# Design review: a nanobody against the mRNA interferase YafO

The nanobody covered a patch of the bacterial mRNA interferase YafO where two helical stretches carry acidic side chains and a neighbouring loop presents a methionine and a tryptophan. All structures here were computed rather than measured, so every effect on binding is a prediction.

Target sequence: MALTAEYSHVTWDSFFQPTFAVYPELESQLQAEFITYKSTGAPSNLLGRDAPFDFPPFAVDANVQHIHVNLHFQLTWSARQENYNRTSDHYLIYTEHMWDSGRFLLMGLITPAHERMPARDTRLLSYFSEVAEDFHAS

Starting nanobody: QVQLQESGGGLVQAGGSLRLSCAASGTTFRIVAAGWYRQAPGKEREFVATITSGGRTNYADSVKGRFTISRDNAKNTVYLQMNSLKPEDTAVYYCAVALGPRGINAYWGQGTQVTVSS

A model of the two together, with the target as the first chain:
């Protein structure tokens, strides 16, 4: 079964282009490594901890998830390090379509995540939840 | 085990109306997203309508203004109100539901026949 991962056209200018302007090779690398990771489950030097958001309830219902990204490869993740322990302050925000399995939408690359998506401020996550809901409706 | 029961199909004259229902049972989880698809003989299955837990809806262009998707959370049921039916709407209609949390592992109904005569 072929997997797809597309960058959201709605979020591109605000949440991908600024980072890809600084690291132009990352656009194709991130997409390709995401598909490989989802296809194989194999650990990556670029993609680490992969987890859903557990709050707020509308982000949970919208299936909003995030992967920690080793931006610039500034972190050293050992080959033996479990994926859950491969953490960073740079999040790739994504979702998978509710019943079209293997169809993913990449919604944003957020850095630094602790400042832009703190637990007490859910506004950005609410925005991504709306983007995800439009994707689920498509 | 989750079961989806579709009902409400049948034979109707062009210009008429039908209301399809899709009820989820065998679970305590609620529907967080649902959709209707249809497949006519010799054709690919096509999208008809979706609704999400946030109330976002989407419709195929061919049914906009005539069909309305809705849900009743207390009954864990999704509906498709089909008005101004045309012979081109003749198909087997399938519901798809995603159950919370997160909607992973969608479930599909068996299909219900809708036939619209001229």
């Amino acid at each position: 079964m072929a997997l797809t991962a597309e960058y959201s056209h709605v979020t591109w200018d605000s949440f991908f282009q600024p980072t890809f302007a600084v690291y132009p090779e990352l656009e194709s690398q991130l997409q390709a490594e995401f598909i490989t990771y989802k296809s194989t489950g194999a650990p990556s030097n670029l993609l680490g901890r992969d987890a859903p958001f557990d709050f707020p309830p509308f982000a949970v219902d919208a299936n909003v998830q995030h992967i920690h990204v080793n931006l610039h490869f500034q972190l050293t993740w050992s080959a033996r390090q479990e994926n859950y322990n491969r953490t960073s302050d740079h999040y790739l925000i994504y979702t998978e379509h509710m019943w079209d399995s293997g169809r993913f939408l990449l919604m944003g690359l957020i850095t630094p995540a602790h400042e832009r998506m703190p637990a007490r401020d859910t506004r950005l996550l609410s925005y991504f939840s709306e983007v995800a809901e439009d994707f689920h409706a498509s | 085990q989750v079961q989806l029961q579709e009902s409400g199909g049948g034979l109707v004259q062009a210009g008429g109306s039908l209301r399809l229902s899709c009820a989820a049972s065998g679970t305590t989880f609620r529907i967080v997203a649902a959709g209707w698809y249809r497949q006519a003989p010799g054709k690919e299955r096509e999208f008809v309508a979706t609704i999400t837990s946030g109330g976002r809806t989407n419709y195929a262009d061919s049914v906009k203004g005539r069909f309305t998707i809705s849900r009743d959370n207390a009954k864990n049921t999704v509906y498709l109100q089909m008005n101004s039916l045309k012979p081109e709407d003749t198909a087997v209609y399938y519901c798809a539901v995603a159950l919370g949390p997160r909607g992973i592992n969608a479930y599909w109904g068996q299909g219900t026949q809708v036939t619209v005569s001229s």

Numbering runs sequentially along each chain, without an antibody scheme. At the start, binder Ala33, Tyr37, Thr50, Ala96, Ala106 and Trp108 surrounded target Trp99, while an arginine in each binding loop (CDR1, CDR2 and CDR3) paired with target acids. Each step made swaps in the baseline, the best design up to that point.

## 1. Positions 30, 35 and 103

This step changed arginine 30 to asparagine and glycine 35 to leucine in CDR1, and glycine 103 to glutamate in CDR3. Arg30 had formed a salt bridge with target Asp61, while the glycines grazed target Trp99 and Met98, respectively. The variant scored far below the baseline and could not be placed reliably. Lost charge pairing or crowding of Trp99 may have contributed.

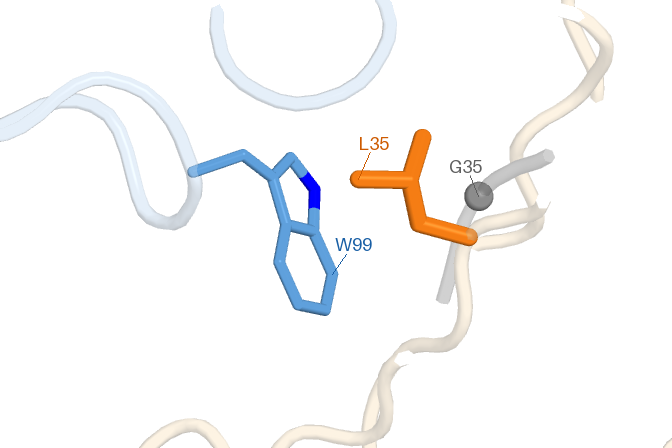
Glycine 35 to leucine beside target Trp99, with the old residue gray, the new one orange and the target blue. These views use one predicted model apiece and draw its polar contacts as dashes; only those that persist from model to model count as bonds in the text.

## 2. Positions 30, 33 and 102

The swaps were arginine 30 to serine, alanine 33 to glycine and arginine 102 to threonine. Arg30 had paired with target Asp61, and Ala33 lay against target Trp99. In CDR3, Arg102 had bridged to target Asp54, hydrogen-bonded to the Phe53 backbone and touched Pro52, Val60 and Asn63. The modelled interaction got much weaker. No dependable pose emerged, perhaps because three contacting side chains were trimmed at once.

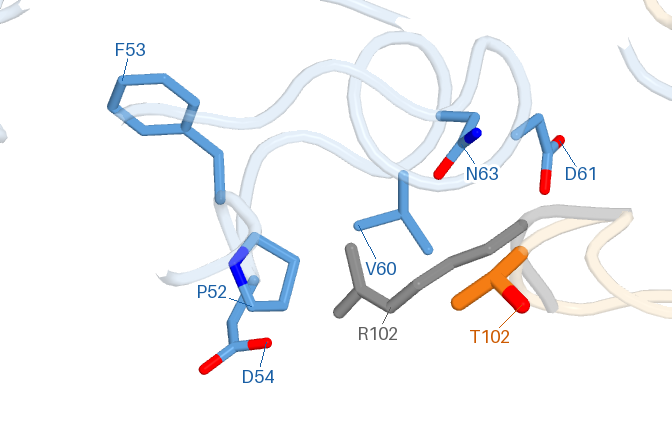
Arginine 102 to threonine, overlaid on the earlier pose, near target Pro52, Phe53, Asp54, Val60 and Asn63.

## 3. Positions 52 and 53

CDR2 took two swaps, threonine 52 to valine and serine 53 to tyrosine. Thr52 had hydrogen-bonded to target Glu133 and touched Ala137; Ser53 only brushed target Asp61 and Glu133. The pair was predicted to be harmful, and its placement was uncertain. Valine lacks threonine's hydroxyl and tyrosine adds bulk, either of which could suit this acidic surface poorly.

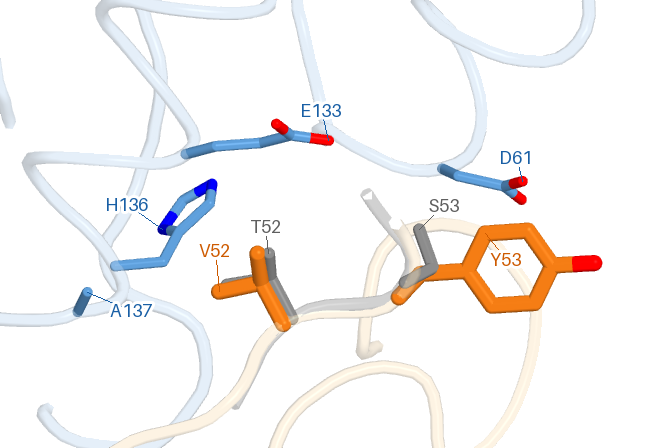
Threonine 52 to valine and serine 53 to tyrosine, with target Asp61, Glu133, His136 and Ala137.

## 4. Position 101

Swapping proline 101 to valine altered a CDR3 residue that had skimmed target Val60. The change was predicted to be harmless, with no gain, and was not kept. Valine found no lasting contact. Binder Arg102 lost some of its hold while Ile104 settled against target Asn63 and Met98, shifts that may have cancelled out.

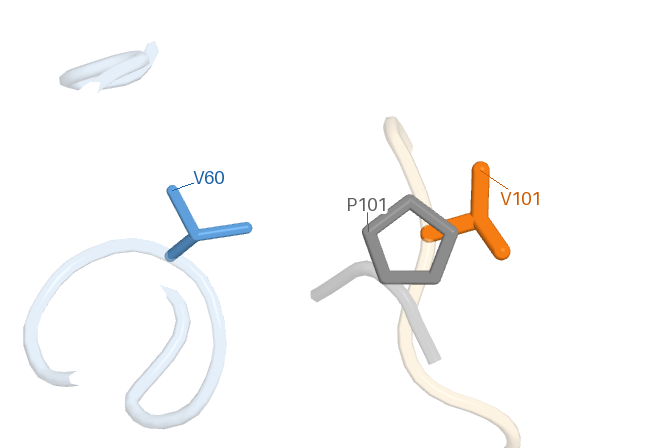
Proline 101 to valine beside target Val60.

## 5. Position 103

The swap of glycine 103 to tryptophan came where CDR3 had lightly touched target Met98. It was expected to hurt, and no clear binding arrangement appeared. The large ring may not have fitted, or the loop may have needed glycine's flexibility.

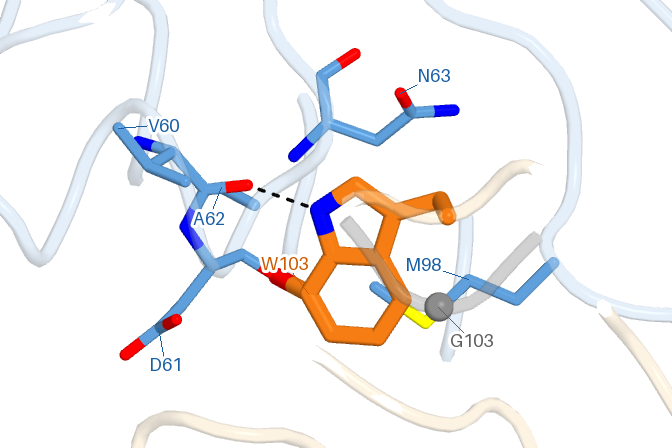
Glycine 103 to tryptophan among target Val60, Asp61, Ala62, Asn63 and Met98.

## 6. Positions 33, 102 and 104

This step combined alanine 33 to methionine, arginine 102 to tyrosine and isoleucine 104 to leucine. Ala33 had rested on target Trp99, Arg102 held the region around target Asp54, and Ile104 had no stable partner. The variant scored above the baseline and replaced it.

Met33 reached target Met98 and His136 as well as Trp99, whereas Tyr102 only grazed target Val60 and Leu104 remained unengaged. Elsewhere, binder Phe47 met target Ala137, Ser53 hydrogen-bonded to target Asp61 and Arg56 paired with target Glu133, though binder Tyr37, Thr50 and Thr52 lost hydrogen bonds. Flexible, nonpolar methionine plausibly filled space that alanine left empty, but no swap was tested alone.

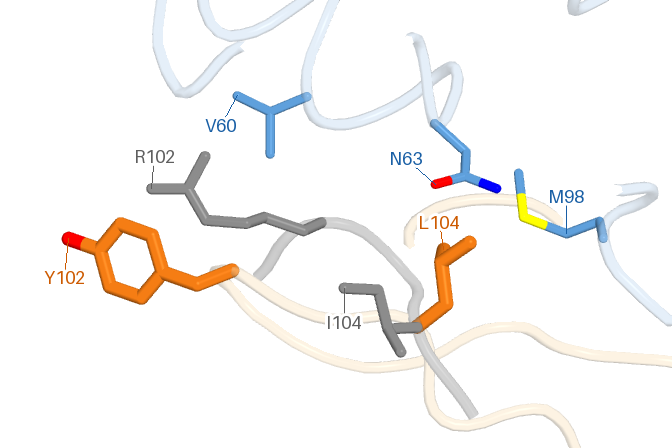
Arginine 102 to tyrosine and isoleucine 104 to leucine near target Val60, Asn63 and Met98, with the old binder overlaid on the new pose.

## 7. Position 97

At the base of CDR3, valine 97 to lysine replaced a residue in marginal contact with target Trp99. The swap was predicted to be very harmful, leaving no trustworthy pose. A charge here may have disturbed the nonpolar packing that supports the loop.

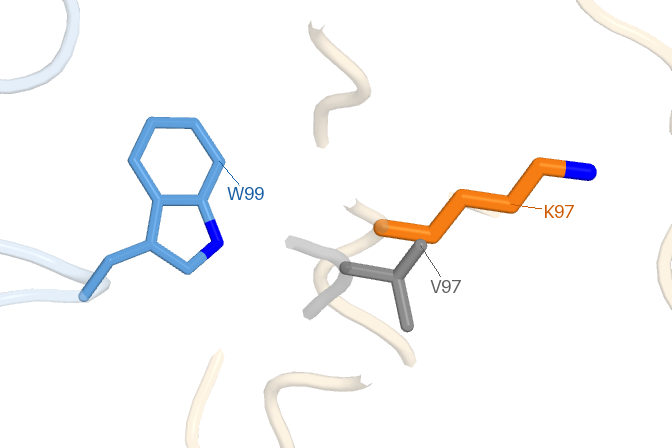
Valine 97 to lysine beside target Trp99.

## 8. Positions 52 and 56

Next came threonine 52 to phenylalanine and arginine 56 to leucine. Thr52 had leaned on target Glu133, and Arg56 formed salt bridges with target Glu133 and Asp134. The result scored far below the baseline, without a settled pose. Two hydrophobic side chains were probably poor partners for the acidic helix.

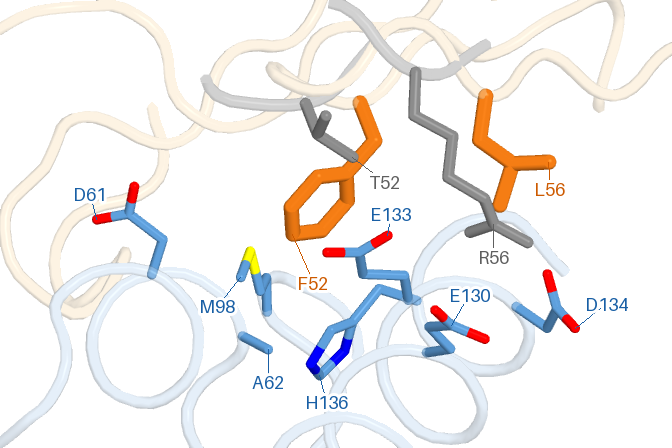
Threonine 52 to phenylalanine and arginine 56 to leucine, with target residues including Glu130, Glu133 and Asp134.

## 9. Positions 30, 50 and 102

The swaps were arginine 30 to leucine, threonine 50 to aspartate and tyrosine 102 to leucine. Arg30 had paired with target Asp61, Thr50 in CDR2 sat against target Trp99 and Ala137, and Tyr102 skimmed target Val60. Together they were expected to hurt badly, and the binder's position became uncertain. Burying aspartate's charge beside Trp99 is one possible cause.

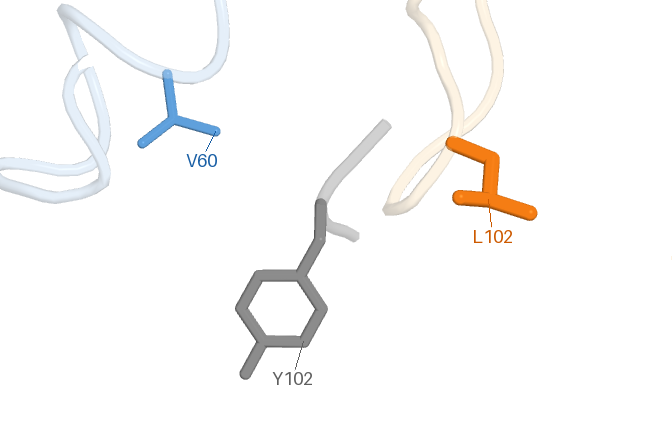
Tyrosine 102 to leucine, overlaid on the earlier pose, beside target Val60.

## 10. Positions 56 and 104

This step changed arginine 56 to glutamine and leucine 104 to tyrosine. Arg56 had bridged to target Glu133 and Asp134, while Leu104 lacked a regular contact. The modelled interaction became far weaker, with no convincing pose. Neutral glutamine cannot form salt bridges, although the bulkier tyrosine may share the blame.

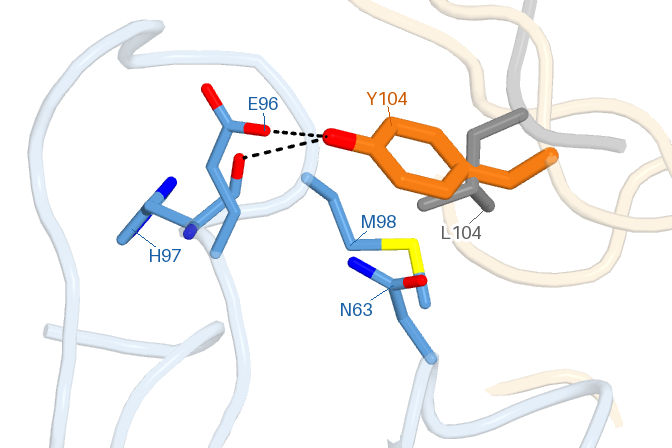
Leucine 104 to tyrosine near target Asn63, Glu96, His97 and Met98.

## 11. Positions 35, 56 and 97

Glycine 35 to tryptophan accompanied arginine 56 to tyrosine and valine 97 to leucine. Gly35 and Val97 had scarcely reached target Trp99; Arg56 held target Glu133 and Asp134. The combination was predicted to be strongly harmful and gave no reliable complex. Crowding around Trp99 and lost charge pairing are both plausible reasons.

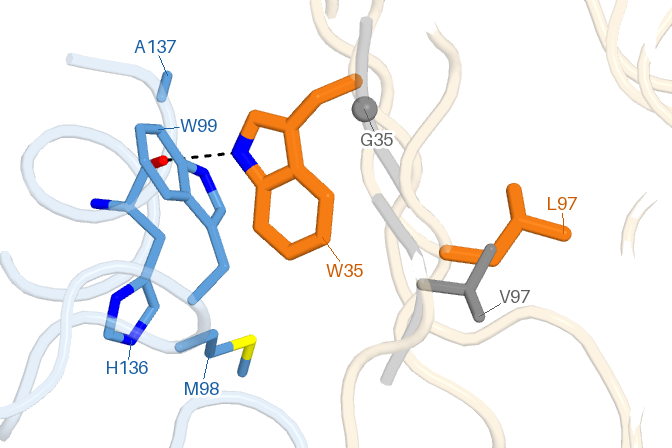
Glycine 35 to tryptophan and valine 97 to leucine, with target Met98, Trp99, His136 and Ala137.

## 12. Positions 102 and 104

In CDR3, the swaps were tyrosine 102 to glycine and leucine 104 to phenylalanine. Tyr102 had brushed target Val60, and Leu104 had no consistent partner. The variant scored about level with the baseline and was set aside. Neither new residue engaged the target steadily, suggesting that little depended on these side chains at this stage.

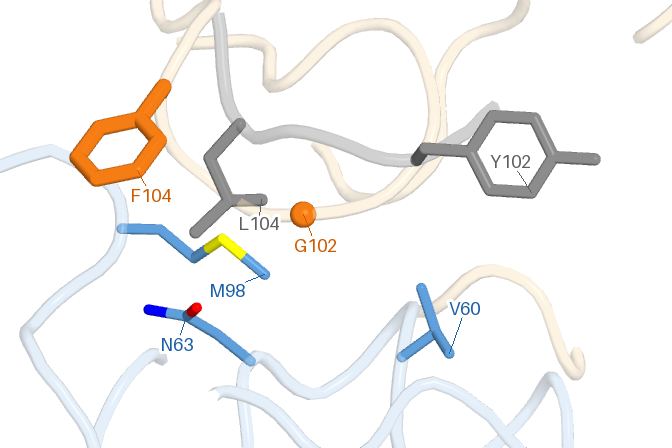
Tyrosine 102 to glycine and leucine 104 to phenylalanine near target Val60, Asn63 and Met98.

## 13. Position 106

Swapping alanine 106 to tyrosine enlarged a CDR3 residue that by now only just reached target Met98 and Trp99. It was predicted to be helpful and entered the baseline.

Tyr106 lay against both residues and hydrogen-bonded to target Asn63. Binder Tyr37 gained a hydrogen bond to the target's Ser138 backbone, while binder Arg30 lost its salt bridge with target Asp61. Tyrosine probably suited this spot because its ring could cover nonpolar surface while its hydroxyl reached a polar neighbour.

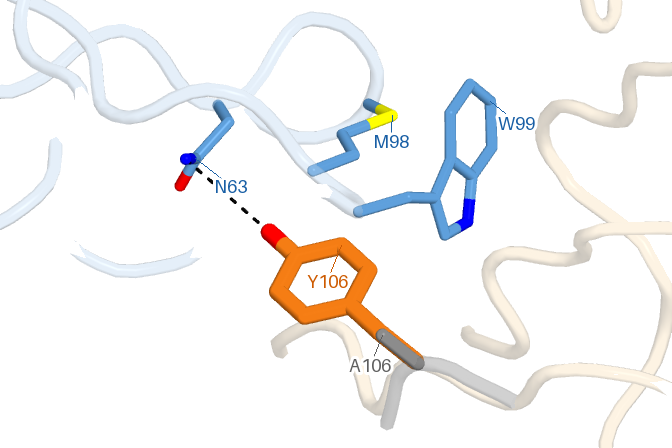
Alanine 106 to tyrosine, with target Asn63, Met98 and Trp99.

## 14. Positions 33 and 50

This step paired methionine 33 to tyrosine with threonine 50 to valine. Met33 had nestled among target Met98, Trp99 and His136, and Thr50 touched target Trp99 and Ala137. The pair scored far below the baseline and had no secure placement. A rigid ring may not fit where methionine can bend, or Thr50's hydroxyl may have mattered.

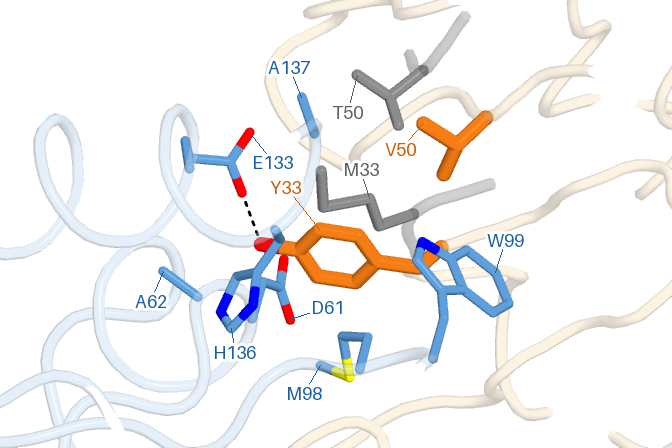
Methionine 33 to tyrosine and threonine 50 to valine, with target residues including Met98, Trp99, His136 and Ala137.

## 15. Position 34

In CDR1, alanine 34 to methionine lengthened a residue that had hardly touched target Trp99. The modelled interaction weakened sharply, and the pose was unresolved. So faint a contact does not explain this. The position usually faces the nanobody's core, so added bulk may have shifted its neighbours.

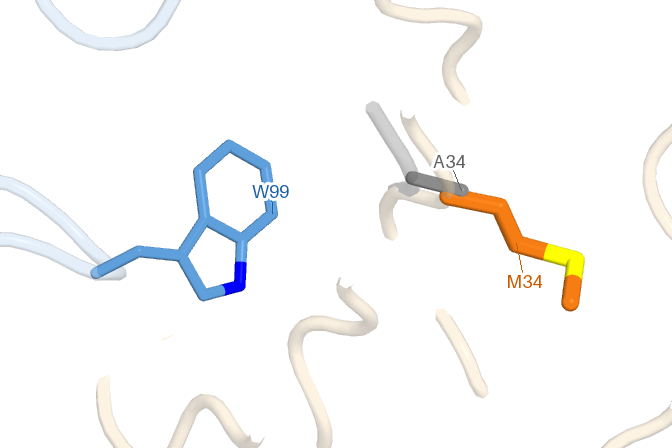
Alanine 34 to methionine, overlaid on the earlier pose, beside target Trp99.

## 16. Positions 33 and 104

Two swaps restored starting residues: methionine 33 to alanine and leucine 104 to isoleucine. Met33 had contacted target Met98, Trp99 and His136, and Leu104 now rested on target Asp61 and Asn63. The reversal was expected to hurt greatly, and no firm pose remained. This fits a space-filling role for Met33, though isoleucine's different branching could also have counted.

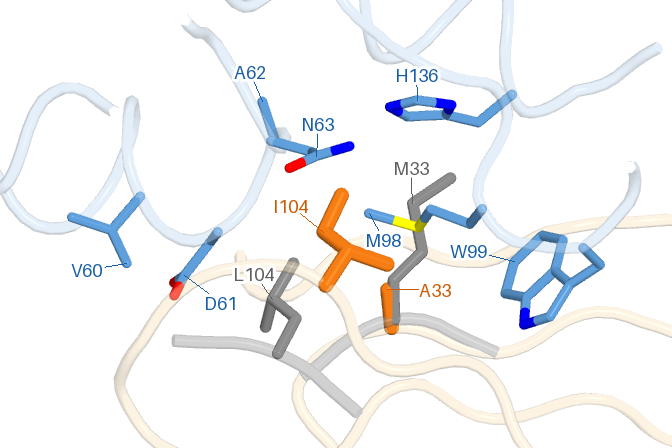
Methionine 33 to alanine and leucine 104 to isoleucine, overlaid on the earlier pose, near target Asp61, Asn63, Met98, Trp99 and His136.

## 17. Positions 52 and 105

The swaps were threonine 52 to serine in CDR2 and asparagine 105 to serine in CDR3. Thr52 had touched target Glu133, while Asn105 had no persistent contact. The modelled interaction got stronger, and both swaps were carried forward.

Ser52 still lay against Glu133, and Ser105 stayed unengaged. New packing joined binder Met33 to target Glu133, Ser53 to target Asp61 and Arg56 to target Glu130. Dropping threonine's methyl group may have let CDR2 settle closer, but an indirect effect of Ser105 cannot be excluded.

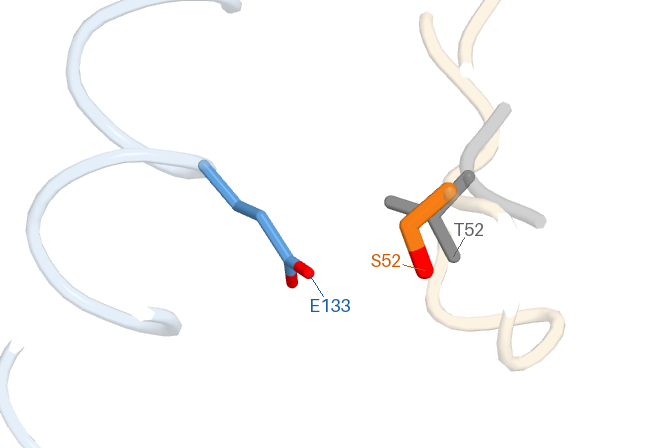
Threonine 52 to serine beside target Glu133.

## 18. Position 102

Made alone, tyrosine 102 to glycine removed a ring that no longer had a steady partner on the target. The swap was predicted to be harmless but no help, so the baseline stood. Glycine made no lasting contact either, suggesting that this side chain was dispensable.

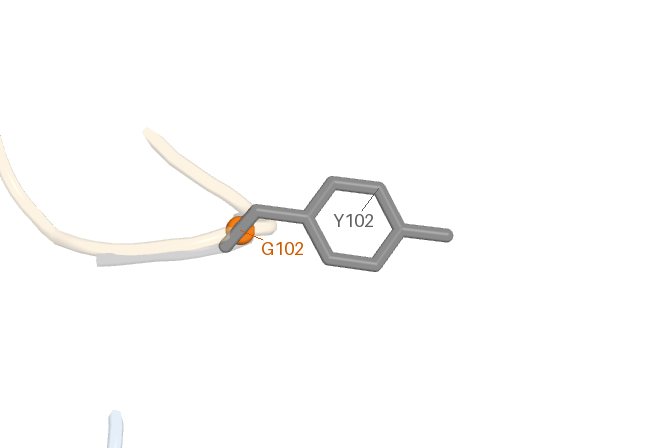
Tyrosine 102 to glycine, with no target residue close enough to draw.

## What the predictions favor

The best design came from step 17 and scored far above the start, with a confidently predicted interface. Its new residues were Met33, Ser52, Tyr102, Leu104, Ser105 and Tyr106.

Final nanobody: QVQLQESGGGLVQAGGSLRLSCAASGTTFRIVMAGWYRQAPGKEREFVATISSGGRTNYADSVKGRFTISRDNAKNTVYLQMNSLKPEDTAVYYCAVALGPYGLSYYWGQGTQVTVSS

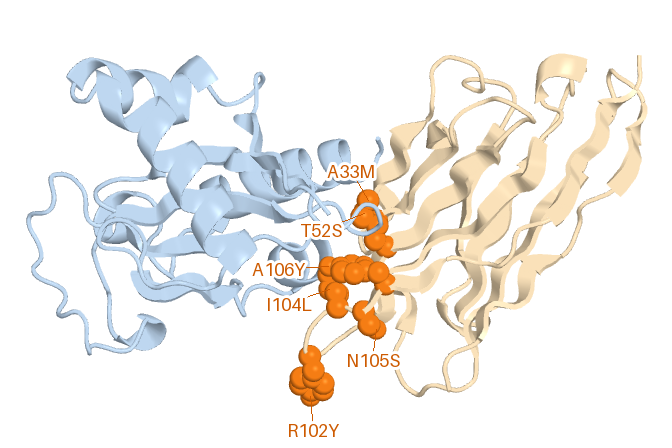
The whole final complex, with the target pale blue, the binder pale orange and side chains that differ from the start as orange spheres.

The predictions favored a snug, largely nonpolar cradle for target Met98 and Trp99. Binder Tyr37, Thr50, Ala96 and Trp108 enclosed the tryptophan, while Met33, Ala98 and Tyr106 covered the methionine. Tyrosine at 106, which also bonded to target Asn63, was the only gain isolated by a single swap. A flexible hydrophobic residue at 33 had support from combined swaps.

Along the target's acidic helices, the models favored small hydroxyl-bearing residues at binder positions 52 and 53, and arginine at 56 to pair with target Glu133 and Asp134. Every variant lacking Arg56 scored far lower, though each carried other swaps. By the end, binder position 102 needed no side chain.

The predictions argued against extra bulk at binder positions 34 and 103 and against lysine at 97. Less directly, they disfavored large residues at 35, aspartate at 50, and aromatic rings at 33, 52 or 53.